Substitutions in a minibinder for excinuclease ABC subunit C

The target, from bacterial excinuclease ABC subunit C: MFYTYIIYSESTDSYYTGYTSVGVESRVAKHNKGGNRSTKSGIPWQVVYCKSLRSKTEAIKWENFIKDQKSRQFIEKLINSEENECDIAQQ

The starting binder, an 85-residue miniprotein: EPLSAEEFERRFEELLRRLREAEDPEEFMDTLFDTIDLLSEFGREARGDGALERIYREASERFVDAIEAAQERLRERRRRRQQQQ

Backbone model:
Amino acid sequence: MFYTYIIYSESTDSYYTGYTSVGVESRVAKHNKGGNRSTKSGIPWQVVYCKSLRSKTEAIKWENFIKDQKSRQFIEKLINSEENECDIAQQ
Amino acid sequence: EPLSAEEFERRFEELLRRLREAEDPEEFMDTLFDTIDLLSEFGREARGDGALERIYREASERFVDAIEAAQERLRERRRRRQQQQ
């Protein structure tokens, strides 16, 4: 399975978008251990969006599209959408 | 061949219509990625050109709104199926 995910940092009030083929919890644990230079300053991170995709190519395309929008509003719409597979309240 | 703004807009309107009319998740996802591919292609052509960048940004905003509307329709269909079980 291939996933596009978004994580949130309360300490920096920021989002990070990524993809993974191994599992969202495992990938986020790596972020929280400082294994990614781009997210190190925002530890700890919490998963707020997860979407399974049919292929690695689709997960990467979705990740890139989300990043290209440069839109916090769009990210927040995704978090609150029914297609979000994380157990996150839409409220 | 470079993608003209006119050809982009024609193809984008057709994809947006298909997205809004999608009746199942597979059709929605196929159309979603076709649209992402078109936007990515045009976005590369628009970089550094203010007029083209405005066209790209406006199209992206319409696409985002269409995604949300299509997802609401598919959500209601999914809810109805769950209530039948």
């Amino acid at each position: 399975m291939f996933y596009t995910y978004i994580i949130y940092s309360e300490s920096t009030d920021s989002y990070y978008t990524g993809y993974t083929s191994v599992g969202v919890e495992s990938r986020v644990a790596k972020h929280n251990k400082g294994g990614n230079r781009s997210t190190k300053s925002g530890i700890p991170w919490q998963v707020v969006y997860c979407k399974s995709l049919r292929s690695k190519t689709e997960a990467i395309k979705w990740e890139n599209f989300i990043k290209d929008q440069k839109s916090r509003q769009f990210i927040e719409k995704l978090i609150n959408s029914e297609e979000n597979e994380c157990d996150i309240a839409q409220q | 061949e470079p993608l003209s703004a006119e050809e982009f807009e024609r193809r984008f309107e057709e994809l947006l219509r298909r997205l809004r009319e999608a009746e199942d998740p597979e059709e929605f996802m196929d159309t979603l990625f076709d649209t992402i591919d078109l936007l990515s292609e045009f976005g590369r052509e628009a970089r550094g050109d203010g007029a083209l960048e405005r066209i790209y940004r406006e199209a992206s905003e319409r696409f985002v709104d269409a995604i949300e509307a299509a997802q609401e329709r598919l959500r209601e269909r999914r809810r109805r199926r769950q209530q039948q079980q």

The target site combines aromatic side chains (Trp62, Phe65, Phe74) and leucines with polar and charged residues, including Arg54, Lys61, Gln69, Lys77, Glu82 and Glu83. Every structure and binding outcome here is computed, not measured. Each trial alters the current lead, initially the starting binder, which has no reliably modeled position on the target. Substitutions always refer to the binder.

Trial 1. How does predicted binding shift, if at all, with Ser60→Glu?

Result: It shifts downward. The substitution adds negative charge to binder helix 3, but neither version docks convincingly, so contacts cannot explain the decline.

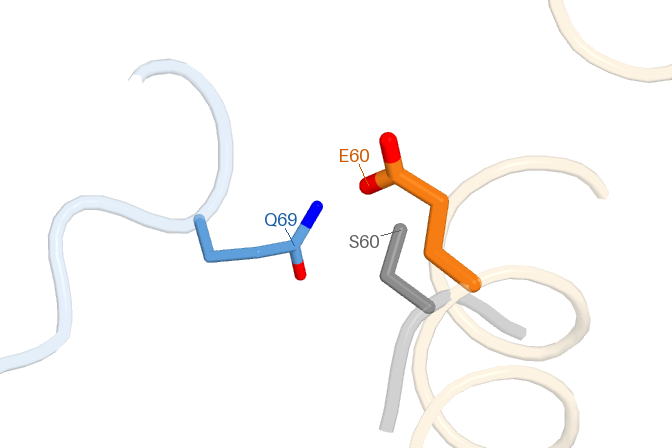
Ser60→Glu near target Gln69, with the old side chain gray, the new one orange and target residues blue. Each close-up shows one of several predicted models, with close polar atoms joined by dashes; only those that persist from model to model count as bonds in the text.

Trial 2. For predicted binding, is Glu26→Val/Asp37→Trp/Ser60→Ile an upgrade or a downgrade?

Result: A downgrade. Two acids on helix 2 and a serine on helix 3 turn hydrophobic. The docking remains uncertain, leaving no contacts to interpret.

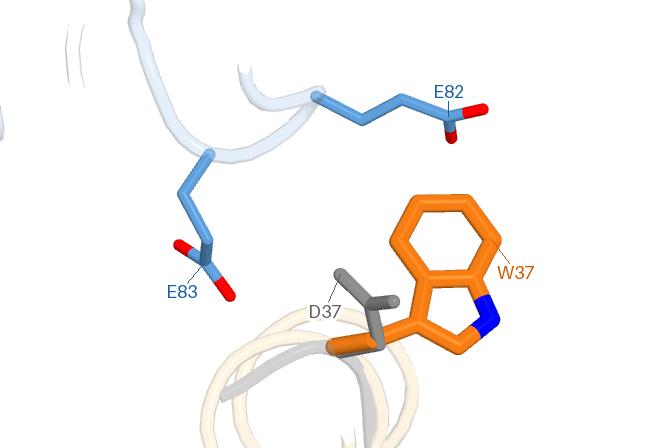
Asp37→Trp with target Glu82 and Glu83, the old binder overlaid on the new pose.

Trial 3. Where does Met29→Leu/Ile36→Val/Glu68→Arg stand against the current lead in predicted binding?

Result: Ahead, and it becomes the current lead. A defined interface appears. On helix 2, Leu29 rests against target Arg54, and Val36 against target Trp62 and Phe65. On helix 3, Arg68 meets target Ser81. Compact hydrophobic groups and one less acid near the target's acidic loop may help, but the three substitutions share the credit.

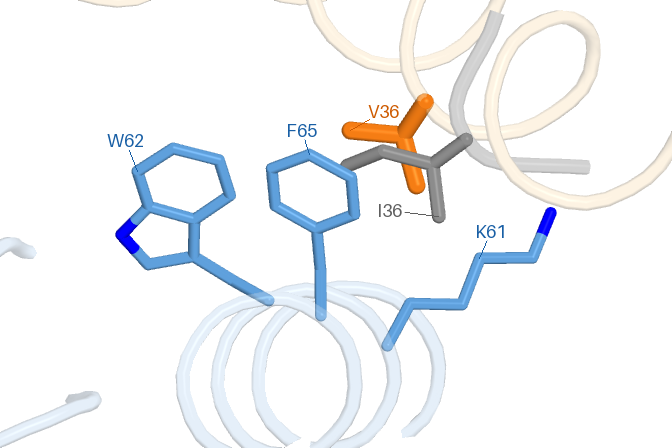
Ile36→Val beside target Lys61, Trp62 and Phe65.

Trial 4. Does Phe28→Tyr/Phe33→Leu/Leu39→Pro show enhanced predicted affinity?

Result: No, greatly diminished, and the docking becomes uncertain. In the lead, Phe33 lies against target Leu53, Glu58, Lys61 and Trp62, Leu39 touches target Phe65, and Phe28 grazes target Lys51. Leucine may cover less than the ring, and proline may distort helix 2.

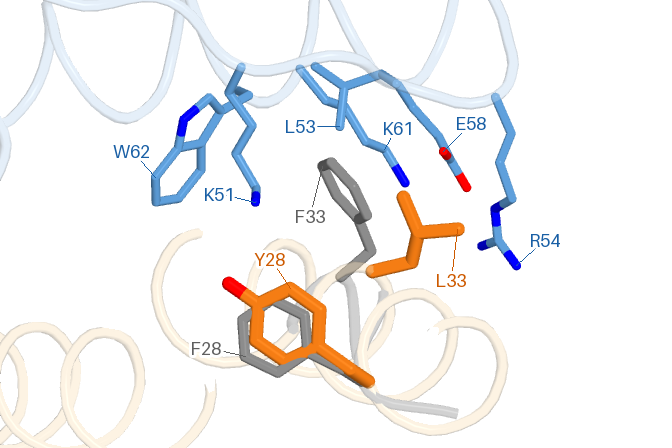
Phe33→Leu and Phe28→Tyr overlaid on the lead's pose, near target Lys51, Leu53 and Trp62.

Trial 5. Does Ser60→His make a better or a worse binder in the model?

Result: A much worse binder, with no dependable placement. Ser60 hydrogen-bonds to target Gln69 in the lead. Histidine can also form hydrogen bonds, but its ring is probably too bulky for the serine's place.

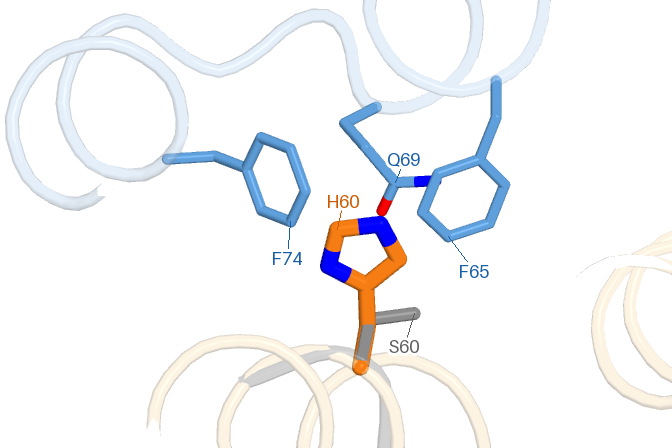
Ser60→His overlaid on the lead's pose, near target Phe65, Gln69 and Phe74.

Trial 6. Which way does predicted binding move, if at all, with Glu26→Ser/Asp37→Asn/Asp65→Gln?

Result: Sharply downward, and the model no longer settles on an interface. Asp37 and Asp65 form salt bridges with target Lys61 and Lys77, respectively, while Glu26 brushes target Arg54. Neutralizing all three plausibly removes the attraction to these basic residues.

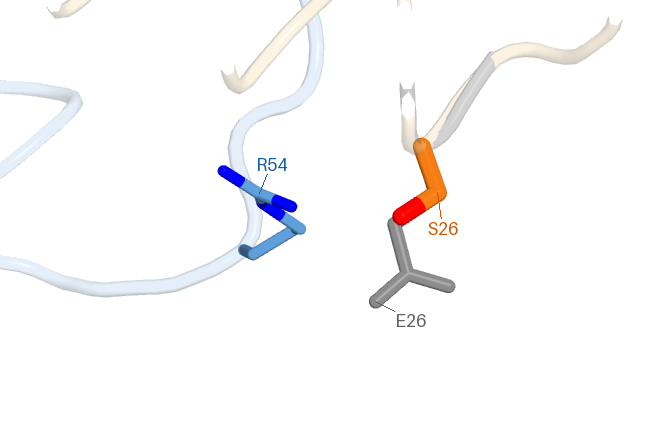
Glu26→Ser overlaid on the lead's pose, near target Arg54.

Trial 7. Is Leu32→Ala/Ser60→Gln/Arg68→Glu a predicted upgrade or downgrade?

Result: A large downgrade, with the docking in doubt. Alanine shortens the side chain touching target Trp62, glutamine replaces the small hydrogen-bond partner of target Gln69, and the starting acid returns beside target Ser81. Any of these could contribute.

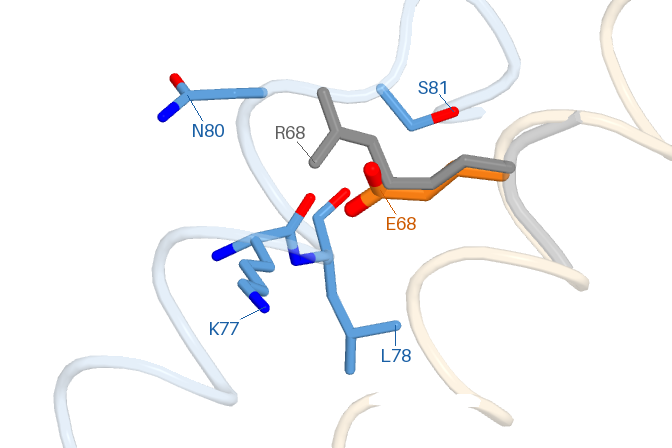
Arg68→Glu overlaid on the lead's pose, near target Lys77, Leu78, Asn80 and Ser81.

Trial 8. Where do the predictions place Glu26→Thr/Asp30→Tyr/Phe33→Asp relative to the current lead?

Result: Far behind, without a trustworthy pose. Two acids near target Arg54 disappear, including its salt-bridge partner Asp30. Meanwhile, a charge replaces the ring against target Leu53 and Trp62, so both electrostatics and packing probably suffer.

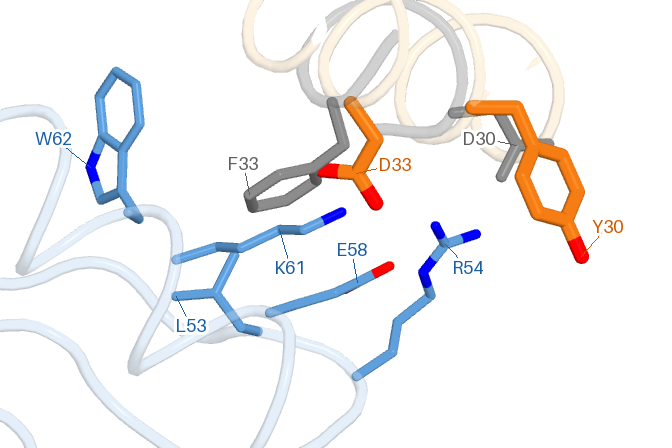
Phe33→Asp and Asp30→Tyr overlaid on the lead's pose, near target Arg54, Glu58 and Trp62.

Trial 9. Is Leu32→Val expected to enhance affinity?

Result: No, it is comparable, and the lead keeps leucine. Leu32 sits against target Trp62, which the shorter valine only skims. Full contact here seems dispensable.

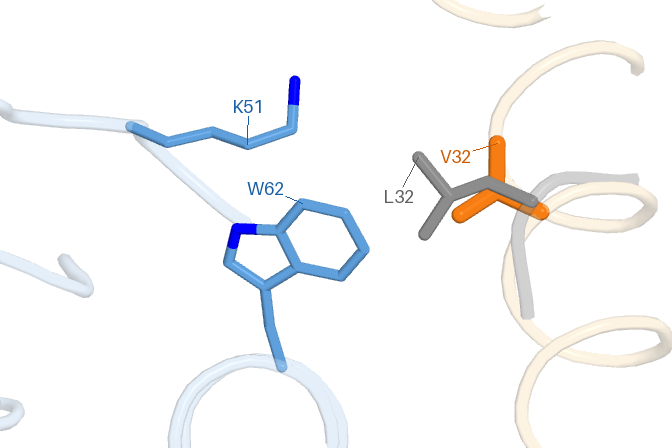
Leu32→Val near target Lys51 and Trp62.

Trial 10. Does Leu32→Phe turn the lead into a better or a worse predicted binder?

Result: A worse binder, and its placement is unreliable. Phenylalanine might in principle stack with target Trp62, but since valine is tolerated and the ring is not, space here is probably limited.

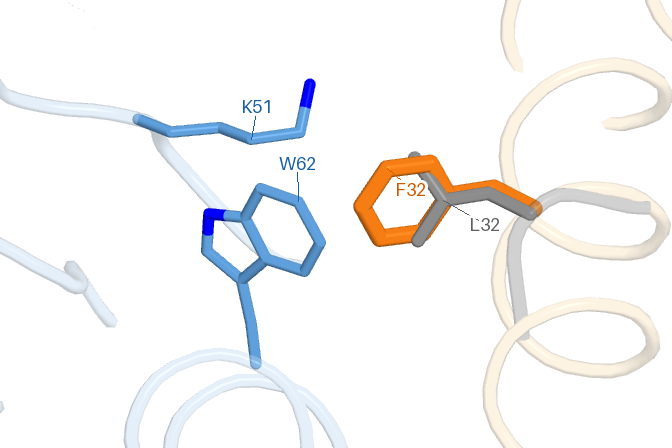
Leu32→Phe near target Lys51 and Trp62.

Trial 11. How does modeled binding shift, if at all, with Leu29→Val?

Result: It shifts downward, and the pose loses definition. Leu29 leans on target Arg54, whose long side chain offers some nonpolar surface. Valine may fall short of it, and is also less favorable in a helix.

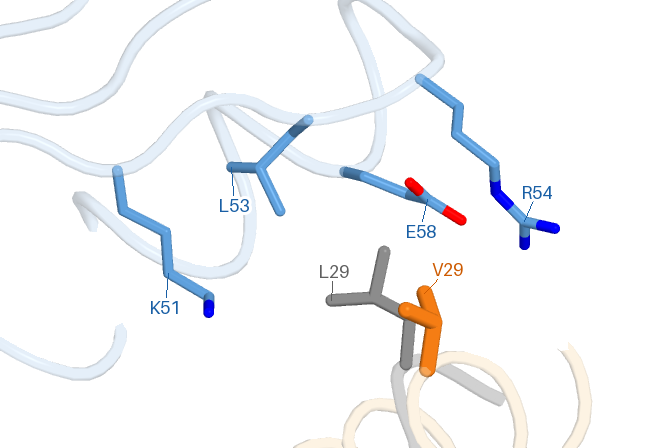
Leu29→Val near target Lys51, Leu53, Arg54 and Glu58.

Trial 12. For predicted binding, is Asp30→Lys/Glu61→Gln/Val64→Ala an upgrade or a downgrade?

Result: A steep downgrade, with no convincing docking. Lysine puts a like charge where Asp30 pairs with target Arg54. Alanine offers less surface than Val64, which nestles among target Phe74, Lys77 and Leu78. Glu61 has only slight contact with that lysine, though its role is not isolated.

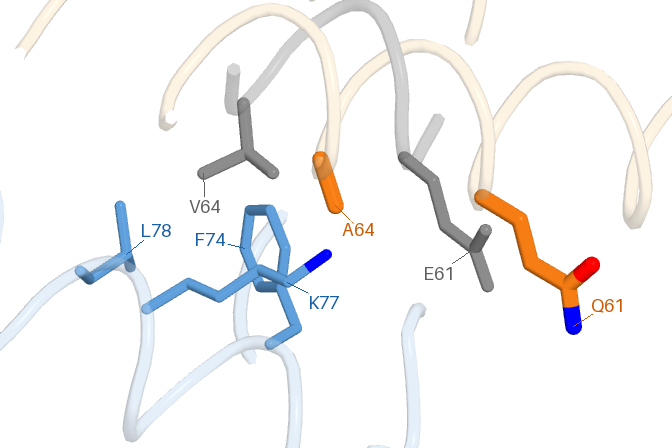
Val64→Ala and Glu61→Gln near target Phe74, Lys77 and Leu78.

Trial 13. Where does Val36→Phe/Glu72→Asn/Arg75→Gln stand against the current lead in predicted binding?

Result: Well behind, and its position is unresolved. Phenylalanine may crowd target Trp62 and Phe65. Asparagine removes the like charge that Glu72 holds near target Glu82, but glutamine gives up Arg75, which forms both a salt bridge and a backbone hydrogen bond with that target residue.

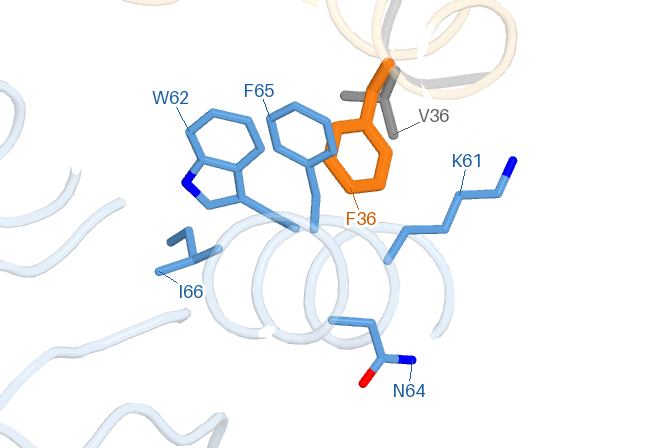
Val36→Phe overlaid on the lead's pose, near target Lys61, Trp62 and Phe65.

Trial 14. Does Phe33→His/Val36→Ser/Glu61→Lys show enhanced predicted affinity?

Result: No, heavily diminished, with no secure pose. Two hydrophobic neighbors of target Trp62 become polar, and a positive charge arrives near target Lys77. Poorer burial and repulsion are both plausible causes.

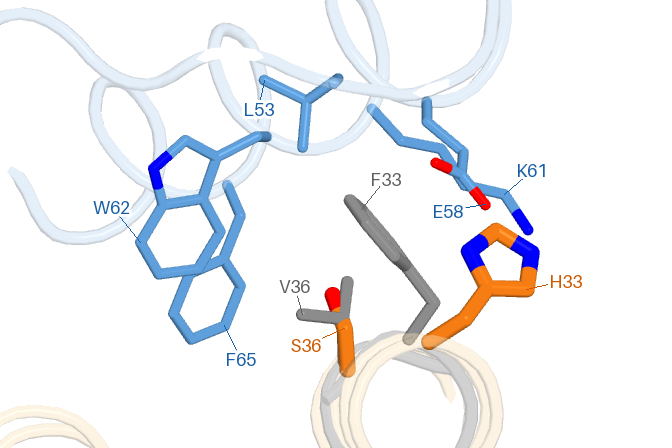
Phe33→His and Val36→Ser overlaid on the lead's pose, near target Leu53, Trp62 and Phe65.

Trial 15. Does Phe33→Tyr/Ile67→Tyr/Gln71→Asn make a better or a worse binder in the model?

Result: A far worse binder, whose docking is doubtful. Position 33 keeps its ring but gains a hydroxyl in close quarters. Ile67, lightly touching target Trp62, grows much larger, and Gln71, against target Glu83, shortens. Crowding is possible, but no single substitution can be blamed.

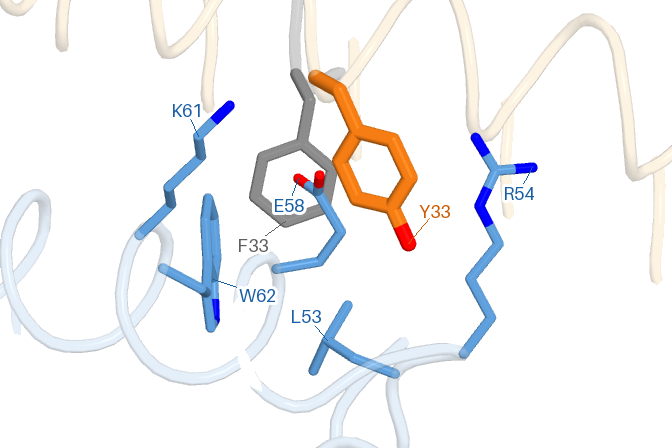
Phe33→Tyr among target Leu53, Arg54, Glu58, Lys61 and Trp62.

Trial 16. Which way does predicted binding move, if at all, with Val64→Glu/Glu72→Lys/Arg75→Tyr?

Result: Steeply downward, leaving no reliable interface. Glutamate brings charge to the valine's contact with target Phe74 and Leu78, and tyrosine cannot form the salt bridge to target Glu82. Any attraction between Lys72 and that target acid apparently fails to compensate.

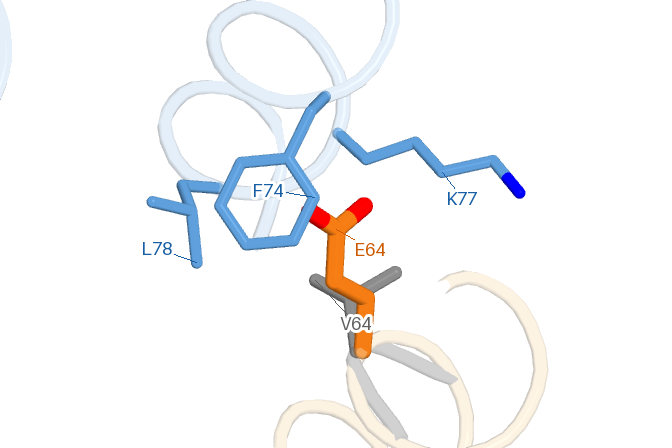
Val64→Glu overlaid on the lead's pose, near target Phe74, Lys77 and Leu78.

Trial 17. Is Phe33→Asp a predicted upgrade or downgrade?

Result: A major downgrade, enough alone to unsettle the docking. Aspartate cannot replace the ring's broad contact with four target residues, and it may repel one of them, Glu58. Phe33 appears to be an anchor.

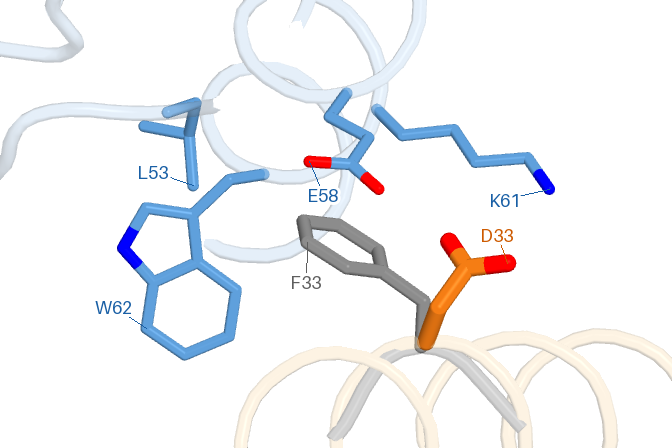
Phe33→Asp overlaid on the lead's pose, near target Leu53, Glu58, Lys61 and Trp62.

Trial 18. Where do the predictions place Val36→Ile/Glu58→Arg/Arg75→Glu relative to the current lead?

Result: Far behind, and uncertainly docked. The starting isoleucine returns to the spot beside target Trp62 and Phe65, and the salt bridge to target Glu82 gives way to a likely repulsion. The binder's Glu58 has no consistent target contact, so its part is unclear.

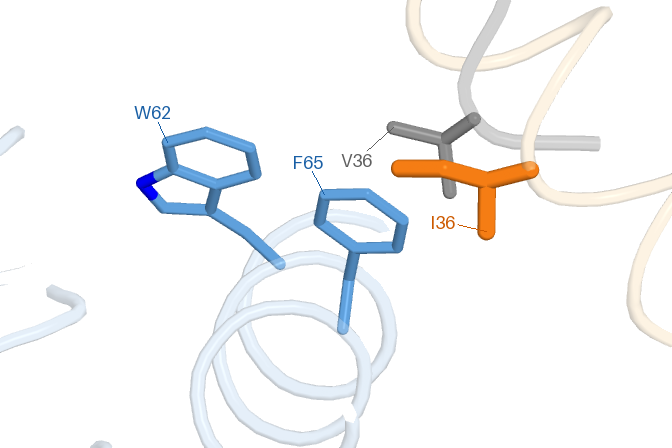
Val36→Ile near target Trp62 and Phe65.

Trial 19. Is Gln71→Ala expected to enhance affinity?

Result: Yes, greatly, and it becomes the current lead. Gln71 touches target Glu83, whereas alanine sits against both target Glu82 and Glu83. Arg68 gains contact with target Lys77, while Arg75 loses its backbone hydrogen bond to target Glu82 but keeps the salt bridge. The small, helix-favoring alanine may let helix 3 settle closer to the loop.

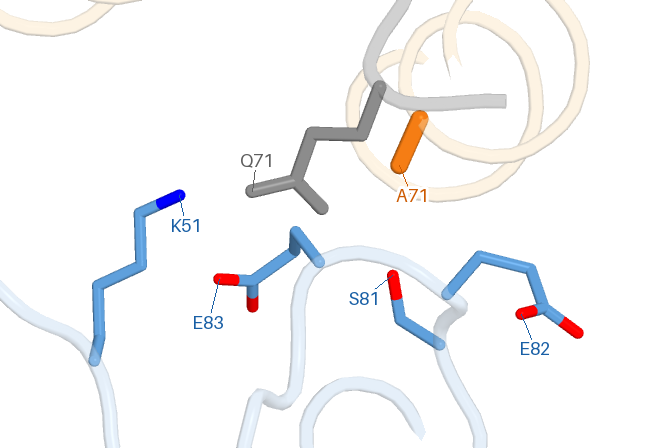
Gln71→Ala near target Ser81, Glu82 and Glu83.

The best design overall carries Met29→Leu/Ile36→Val/Glu68→Arg/Gln71→Ala. It is predicted to bind far better than the start, with a confidently modeled interface.

Its sequence: EPLSAEEFERRFEELLRRLREAEDPEEFLDTLFDTVDLLSEFGREARGDGALERIYREASERFVDAIRAAAERLRERRRRRQQQQ

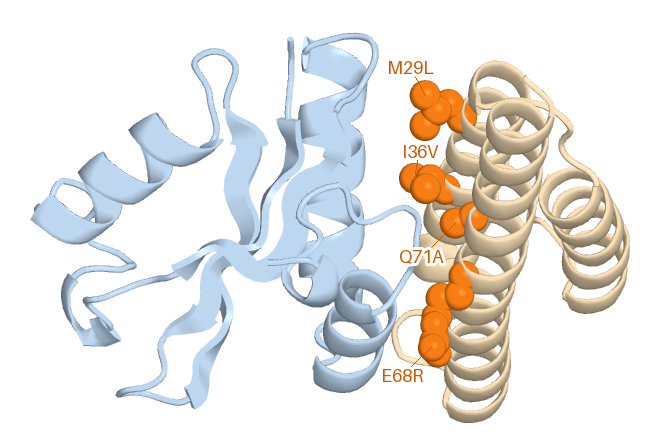
The final complex, with the target pale blue, the binder pale orange and side chains that differ from the start as orange spheres.

The predictions favor a closely fitted hydrophobic face on binder helix 2. Phe33 covers target Leu53, Glu58, Lys61 and Trp62, with Leu29 against target Arg54 and Val36 and Leu39 against target Phe65. Position 32 accepts leucine or valine. On helix 3, they favor a small Ser60, which joins Tyr56 in hydrogen bonding to target Gln69, a hydrophobic Val64 against target Phe74 and Leu78, and a small Ala71 at the acidic loop, with Arg68 nearby.

Complementary charges surround this core. Binder Glu26 and Asp30 pair with target Arg54, Asp37 with target Lys61, Asp65 with target Lys77, and Arg75 with target Glu82. Support for these pairs, and for Val36, Leu39, Val64 and Arg68, comes from contacts and combined substitutions, so their individual importance is less certain. The predictions argue against a ring at 32, valine at 29, bulk at 60, replacing Phe33, and removing or reversing the paired charges.